Changing an antibody Fv against a Microbacteriaceae cupin

An arginine stood out at this site, a positive charge on a beta strand beside a run of valine and leucine side chains. It belonged to the target, a cupin domain-containing protein from Microbacteriaceae.

Target sequence: MNDGQGTAAISIIEDVRAGSPLPAEGMGHATVLAHPDVRIVVLSFAAGHILPGHSAPFPLLMQALDGELVVRTAEQEIALRPGAVLRLDAALRHEVEAVIDSRLMLTLMTKK

Starting Fv: VH: EVQLQQSGTVLARPGASVKMSCEASGYLPFPADIHWVKQRPGQGLEWIGAIHTSNGITSYIQKFKGKAKLTAVTSTTSVYMELSSLTNEDSAVYYCTLTDEISMNEYWGQGTLVTVSA VL: EIVLTQSPVTLSVTPGDSVSLSCRASRDIDVDLHWFQQTSHESPRLLIKYVDFLDSGIPSRFSGSGSGTDFTLSINSVETEDFGMYFCQQSYQIPHTFGGGTKLEIK

HC and LC mark the binder's heavy and light chains, and residues without either label are the target's. Numbering is sequential along each chain, with no antibody scheme applied. All structures and binding changes here came from computation, and none was measured in a lab.

In the starting model, that arginine, Arg39, formed a salt bridge with HC Glu101. HC Phe30 lay against Leu43, Leu51, His54 and Leu106, while HC Met104 and LC Tyr50 met the loop at Pro57. Each variant was built on the baseline, meaning the best design up to then, and compared with it.

With HC F30R, the predicted affinity for the target fell sharply. The phenylalanine in CDR-H1 had rested in a largely hydrophobic patch, and with arginine the Fv could not be placed reliably. Burying a charge among leucines is costly, which probably contributed.

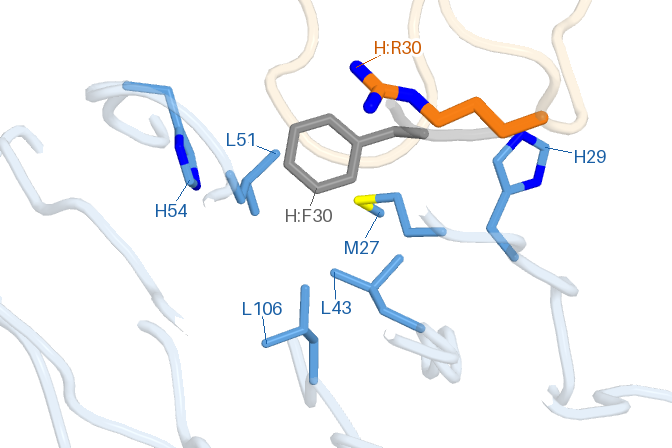
HC F30R laid onto the earlier pose near Leu43, Leu51, His54 and Leu106, with the old side chain gray, the new one orange and target residues blue. Here and below, any dashes link polar atoms that lie close in one sampled model; the discussion ignores those that don't recur across predictions.

The HC E101A/LC Y92W variant looked like a much worse binder than the baseline in the prediction. HC Glu101, in CDR-H3, had paired with Arg39 and hydrogen-bonded to Thr31, neither of which alanine's methyl group can do. LC Tyr92 had only grazed Asn2 and Gly4. No dependable pose emerged, and although the lost carboxylate was the likelier cause, the two changes were not separated.

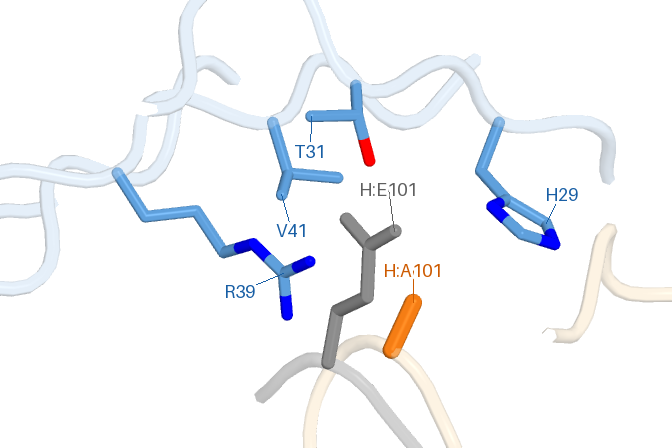
HC E101A with Thr31, Arg39 and Val41.

For HC E101Y/I102M with LC D32K, the computed strength of binding shrank. HC Tyr101 still leaned on Arg39, but without the salt bridge or the bond to Thr31. HC Met102 touched only Leu106, where isoleucine had also reached Val41 and Leu108. LC Lys32 traded aspartate's hydrogen bond to Asn2 for bonds to the Pro36 and Thr110 backbone. The pose moved too, so no single change could be blamed.

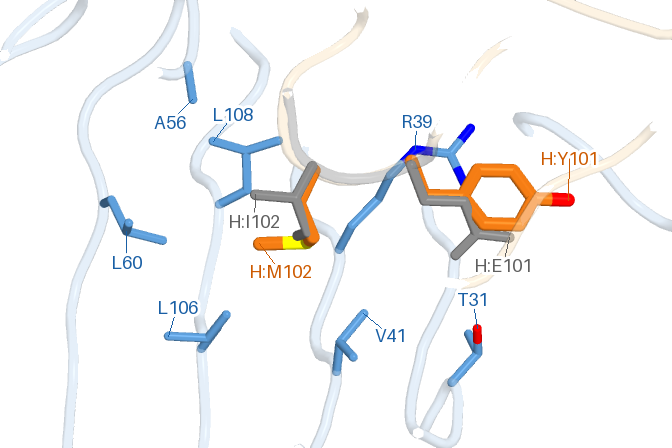
HC E101Y/I102M with Thr31, Arg39, Val41, Leu106 and Leu108.

As for HC S54D, the Fv was predicted to bind better. The serine in CDR-H2 had made no consistent contact, whereas aspartate hydrogen-bonded to His29. A carboxylate is a good acceptor for a histidine NH, and that bond apparently outweighed HC Ile102 slipping off Leu108. This became the baseline.

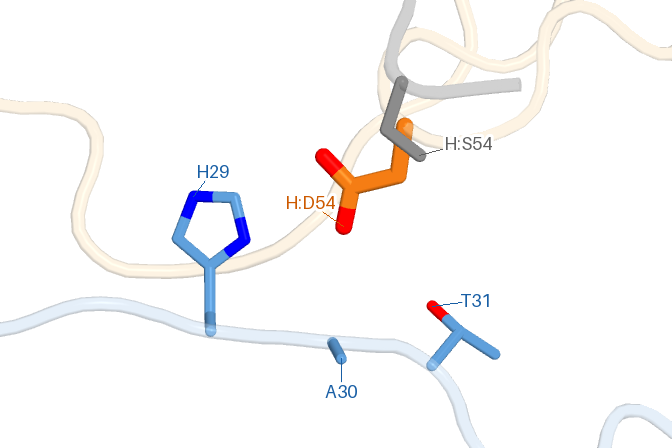
HC S54D beside His29, Ala30 and Thr31.

With HC D33W, the modelled affinity dropped steeply. This CDR-H1 aspartate had touched Met1 at the start but had no lasting contact in the current baseline, and the tryptophan variant gave no trustworthy pose. Lost contacts did not explain it, though the large indole may have crowded neighboring binder loops.

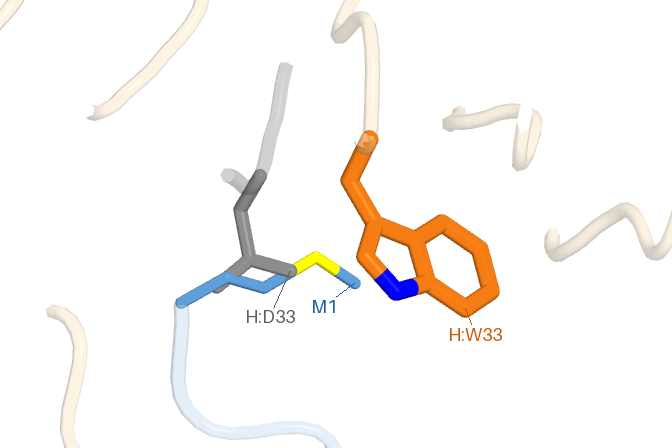
HC D33W near Met1.

The HC I102V/LC D32H variant came out as a better predicted binder than the baseline. The smaller valine kept isoleucine's contacts with Val41 and Leu106. In CDR-L1, the aspartate no longer had a regular partner, while histidine nestled against Pro36 and Thr110 and hydrogen-bonded to their backbone. LC Tyr92 also gained Pro36, and HC Pro31 lost Thr31. The new contacts pointed toward the histidine, but neither change was tested alone. Both were carried forward.

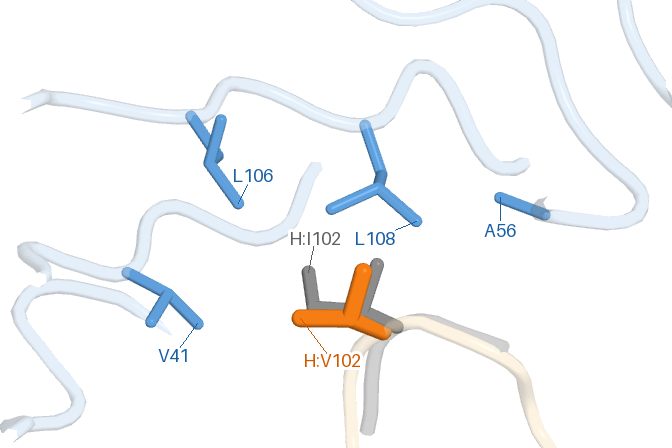
HC I102V among Val41, Ala56, Leu106 and Leu108.

For HC D33W/LC Q93E, the expected strength of binding shrank greatly. Neither position held a stable target contact before or after, but HC His52 lost its hydrogen bond to Thr31. That fitted an indirect disturbance by the tryptophan, which had already done badly alone, and left the effect of LC Q93E unknown.

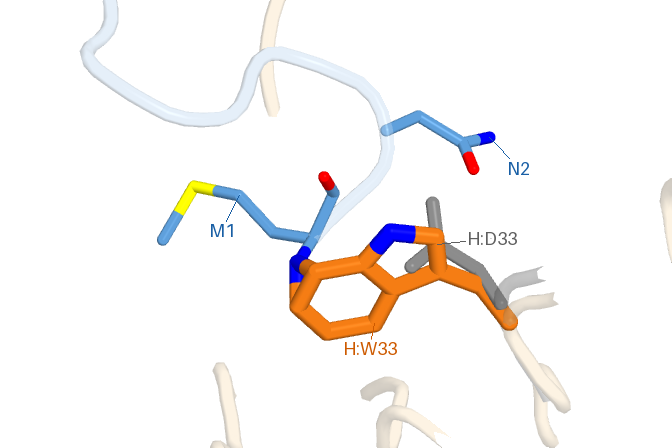
HC D33W with Met1 and Asn2.

As for HC F30Y, the binder ended up with weaker predicted binding. Tyrosine kept the ring's contacts with Leu43, Leu51 and His54 and added a hydrogen bond to His54, while HC Val102 picked up Leu108. The contacts alone did not account for the decline. Perhaps stripping water from the hydroxyl in this greasy spot cost more than the bond repaid.

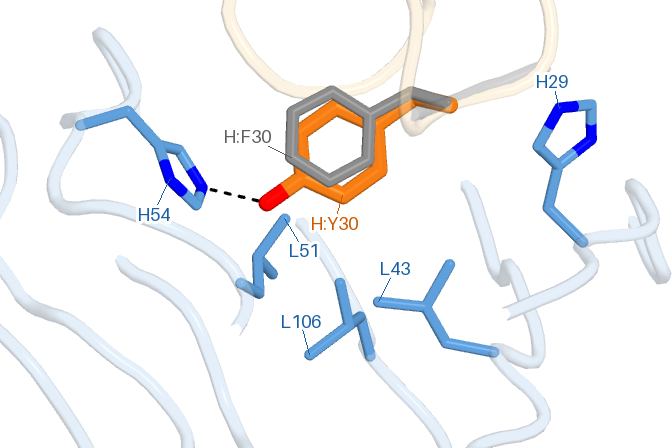
HC F30Y with Leu43, Leu51, His54 and Leu106.

With HC S59Y and LC H32Y/F53Y, the computed affinity fell a long way. HC Tyr59 reached Met1, where serine had made no firm contact, and LC Tyr53 kept phenylalanine's contact with Pro57 while adding a bond to its backbone. LC Tyr32 held on to Thr110 but lost histidine's packing and hydrogen bond at Pro36. A poorer fit of the larger ring there was plausible, though the other changes could have shared the blame.

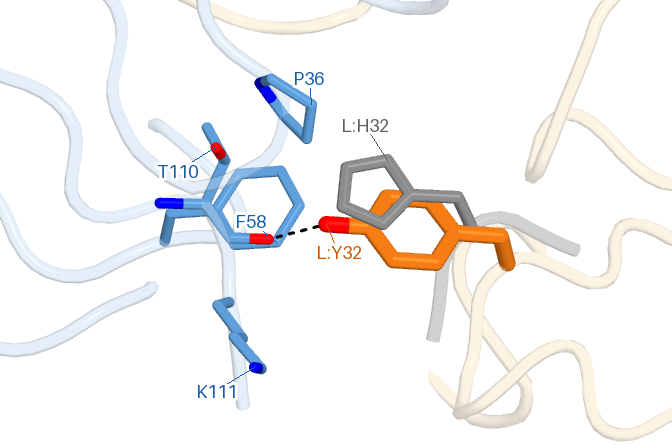
LC H32Y with Pro36, Phe58, Thr110 and Lys111.

The HC S103Y/M104W variant was modelled as a worse binder than the baseline. In CDR-H3, serine had only skimmed Ser55, Ala56 and Pro57, whereas tyrosine pressed against His54, Ser55, Ala56 and His94 and hydrogen-bonded to His94. Tryptophan kept methionine's contacts with Pro57 and Phe58 and extended to Leu108 and Thr110, and LC Phe53 gained Ala56. However, HC Tyr27 lost Pro52 and HC Pro31 lost Ala30, so the added bulk may have levered CDR-H1 away.

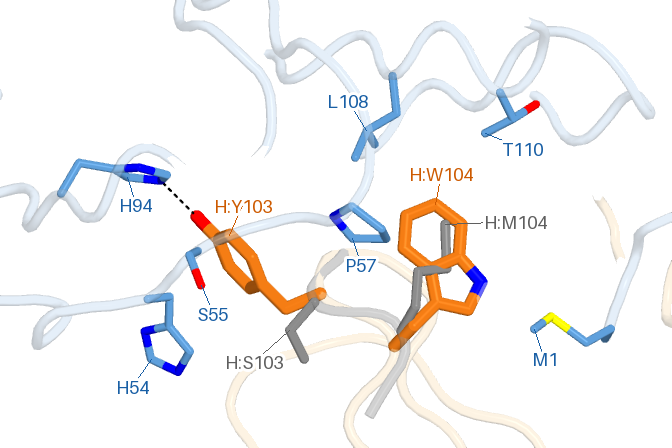
HC S103Y/M104W with His54, Ser55, Pro57, His94, Leu108 and Thr110.

For HC F30M, the predicted strength of binding dwindled markedly. Methionine retained Leu43 but let go of Leu51 and His54. The loosening spread, with HC Pro29 losing Met27, HC Pro31 losing Ala30 and HC Glu101 no longer packing against Thr31. Being hydrophobic was evidently not enough, and the patch seemed to need a flat, rigid ring.

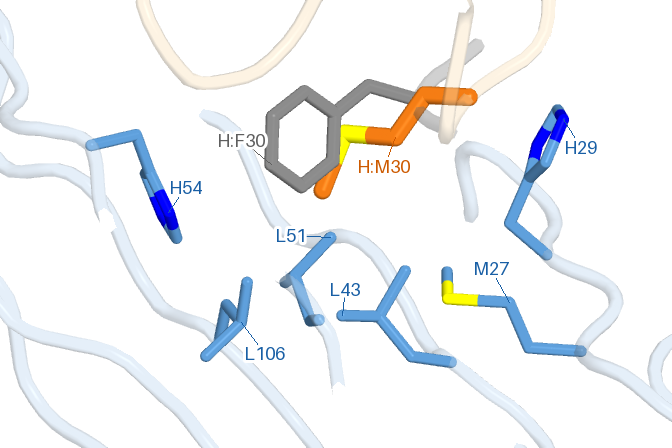
HC F30M with Met27, Leu43, Leu51 and His54.

As for HC F30L/D33W, the Fv was expected to bind far worse. Leucine left the phenylalanine's patch and merely brushed His29. Tryptophan, replacing an aspartate with no fixed partner, lay against Asn2 and Asp3 and bonded to the Asp3 backbone. In the altered pose, HC Glu101 met His29, HC Val102 met His54 and the LC Ser91 backbone bonded to Gln5, but CDR-H1 lost contacts with Pro52, Leu51 and His29. Given the tryptophan's earlier results, leucine's own cost could not be judged.

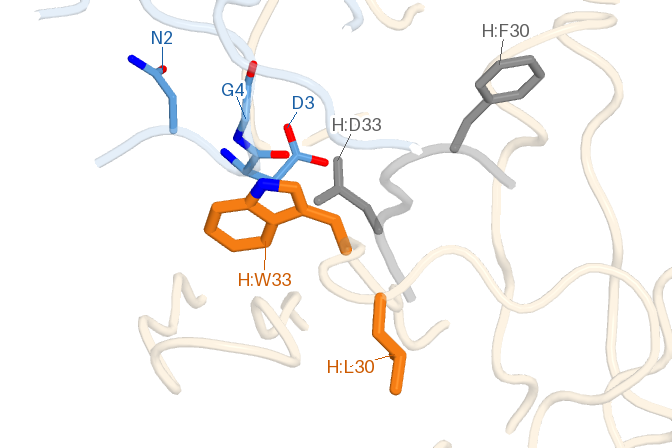
HC F30L/D33W, with the old binder laid onto the new pose, near Asn2, Asp3 and Gly4.

With LC V31I, the modelled affinity stayed about where it was. Valine and isoleucine both touched Phe58 and Lys112, so the extra carbon in CDR-L1 seemed to be tolerated without finding anything new. The baseline kept valine.

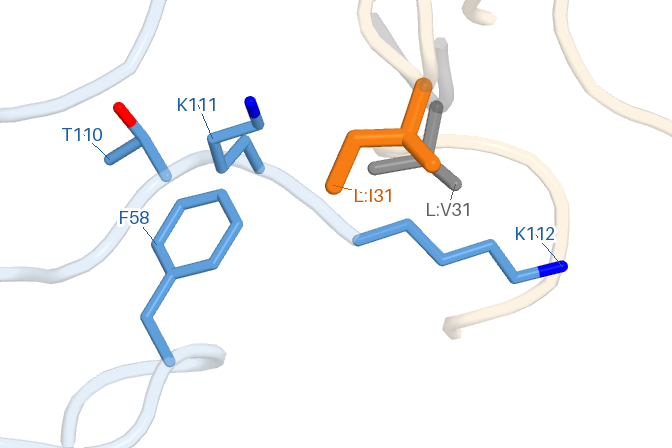
LC V31I with Phe58 and Lys112.

The LC F53G/Y92R variant looked, by prediction, neither better nor worse than the baseline. Glycine gave up the CDR-L2 ring's contact with Pro57. In CDR-L3, arginine kept tyrosine's contact with Pro36 and formed a salt bridge with Asp37, but also came close to the positive Lys111. Gains and losses may have cancelled, or both positions may have mattered little. Neither change was kept.

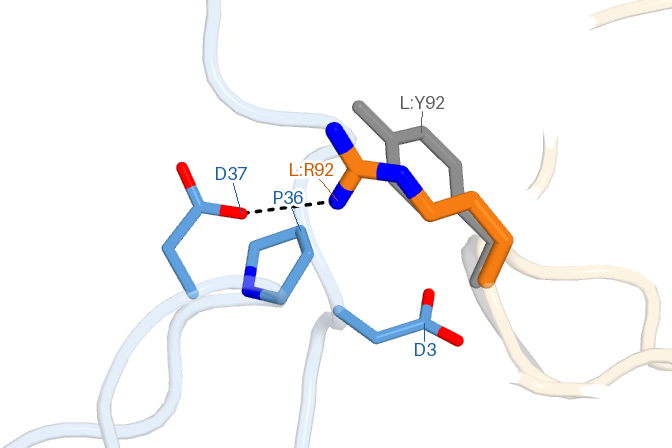
LC Y92R with Asp3, Pro36 and Asp37.

For HC P29D/LC D30Y, the computed strength of binding collapsed. HC Pro29 had sat against Met27 and Leu51, while LC Asp30 had lain along Lys111 and bonded to the Lys112 backbone. The variant had no credible pose. It swapped a loop-stiffening proline for a charge beside hydrophobic residues and removed an acid beside lysines, and either could have done the damage.

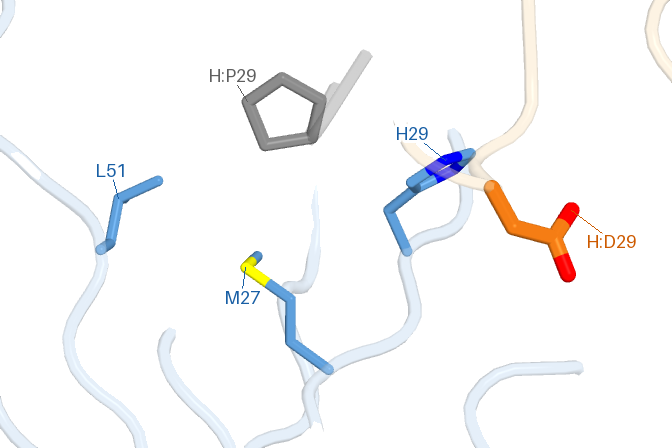
HC P29D laid onto the earlier pose, with Met27, His29 and Leu51.

As for HC I57E/M104F with LC Y50F, the binder ended up with stronger predicted binding. HC Phe104 and LC Phe50 both met Pro57 and Phe58, as methionine and tyrosine had, and HC Ser103 gained a hydrogen bond to the Ser55 backbone. HC Glu57 only grazed Asn2, much as isoleucine had grazed Met1. Phenyl rings stack well on proline and phenylalanine, so a snugger fit was a reasonable guess, but no change was isolated. All three were kept.

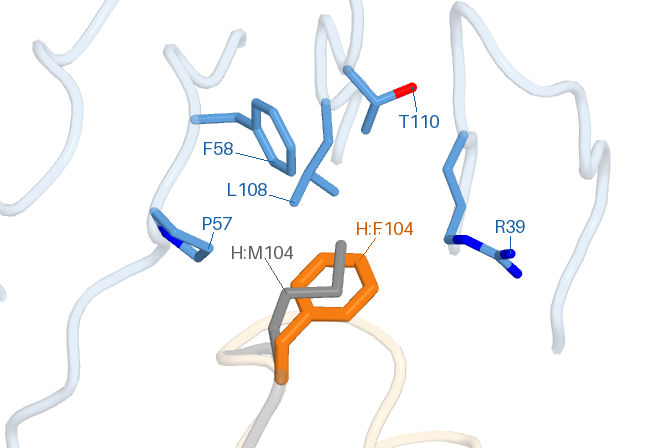
HC M104F with Pro57, Phe58, Leu108 and Thr110.

That variant was the best design overall, carrying HC S54D/I57E/I102V/M104F and LC D32H/Y50F. Its interface was modelled with confidence, and it was predicted to bind far better than the starting Fv.

Final Fv: VH: EVQLQQSGTVLARPGASVKMSCEASGYLPFPADIHWVKQRPGQGLEWIGAIHTDNGETSYIQKFKGKAKLTAVTSTTSVYMELSSLTNEDSAVYYCTLTDEVSFNEYWGQGTLVTVSA VL: EIVLTQSPVTLSVTPGDSVSLSCRASRDIDVHLHWFQQTSHESPRLLIKFVDFLDSGIPSRFSGSGSGTDFTLSINSVETEDFGMYFCQQSYQIPHTFGGGTKLEIK

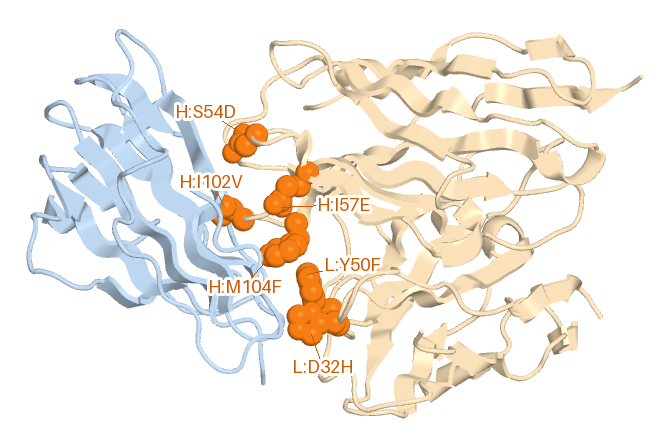
The final complex, with the target pale blue, the binder pale orange and side chains that differ from the start as orange spheres.

The predictions favored phenylalanine at HC 30 against Leu43, Leu51 and His54, where arginine, methionine and even tyrosine each did worse. They also favored aspartate at HC 54 facing His29, the only improvement traced to a single change.

On evidence from combined changes, they favored glutamate at HC 101 for Arg39 and Thr31, a small branched side chain at HC 102 for Val41 and Leu106, and phenylalanines at HC 104 and LC 50 for Pro57 and Phe58. Histidine at LC 32 suited the Pro36 and Thr110 backbone, though lysine made those bonds in a variant that did worse. HC Pro29 and LC Asp30 looked worth keeping, while LC 31, 53 and 92 appeared more forgiving.

The things to avoid were tryptophan at HC 33, large aromatics at HC 103 and 104 together, and anything that loosened CDR-H1 from its hydrophobic patch. Extra contacts elsewhere did not make up for that loss in the predictions.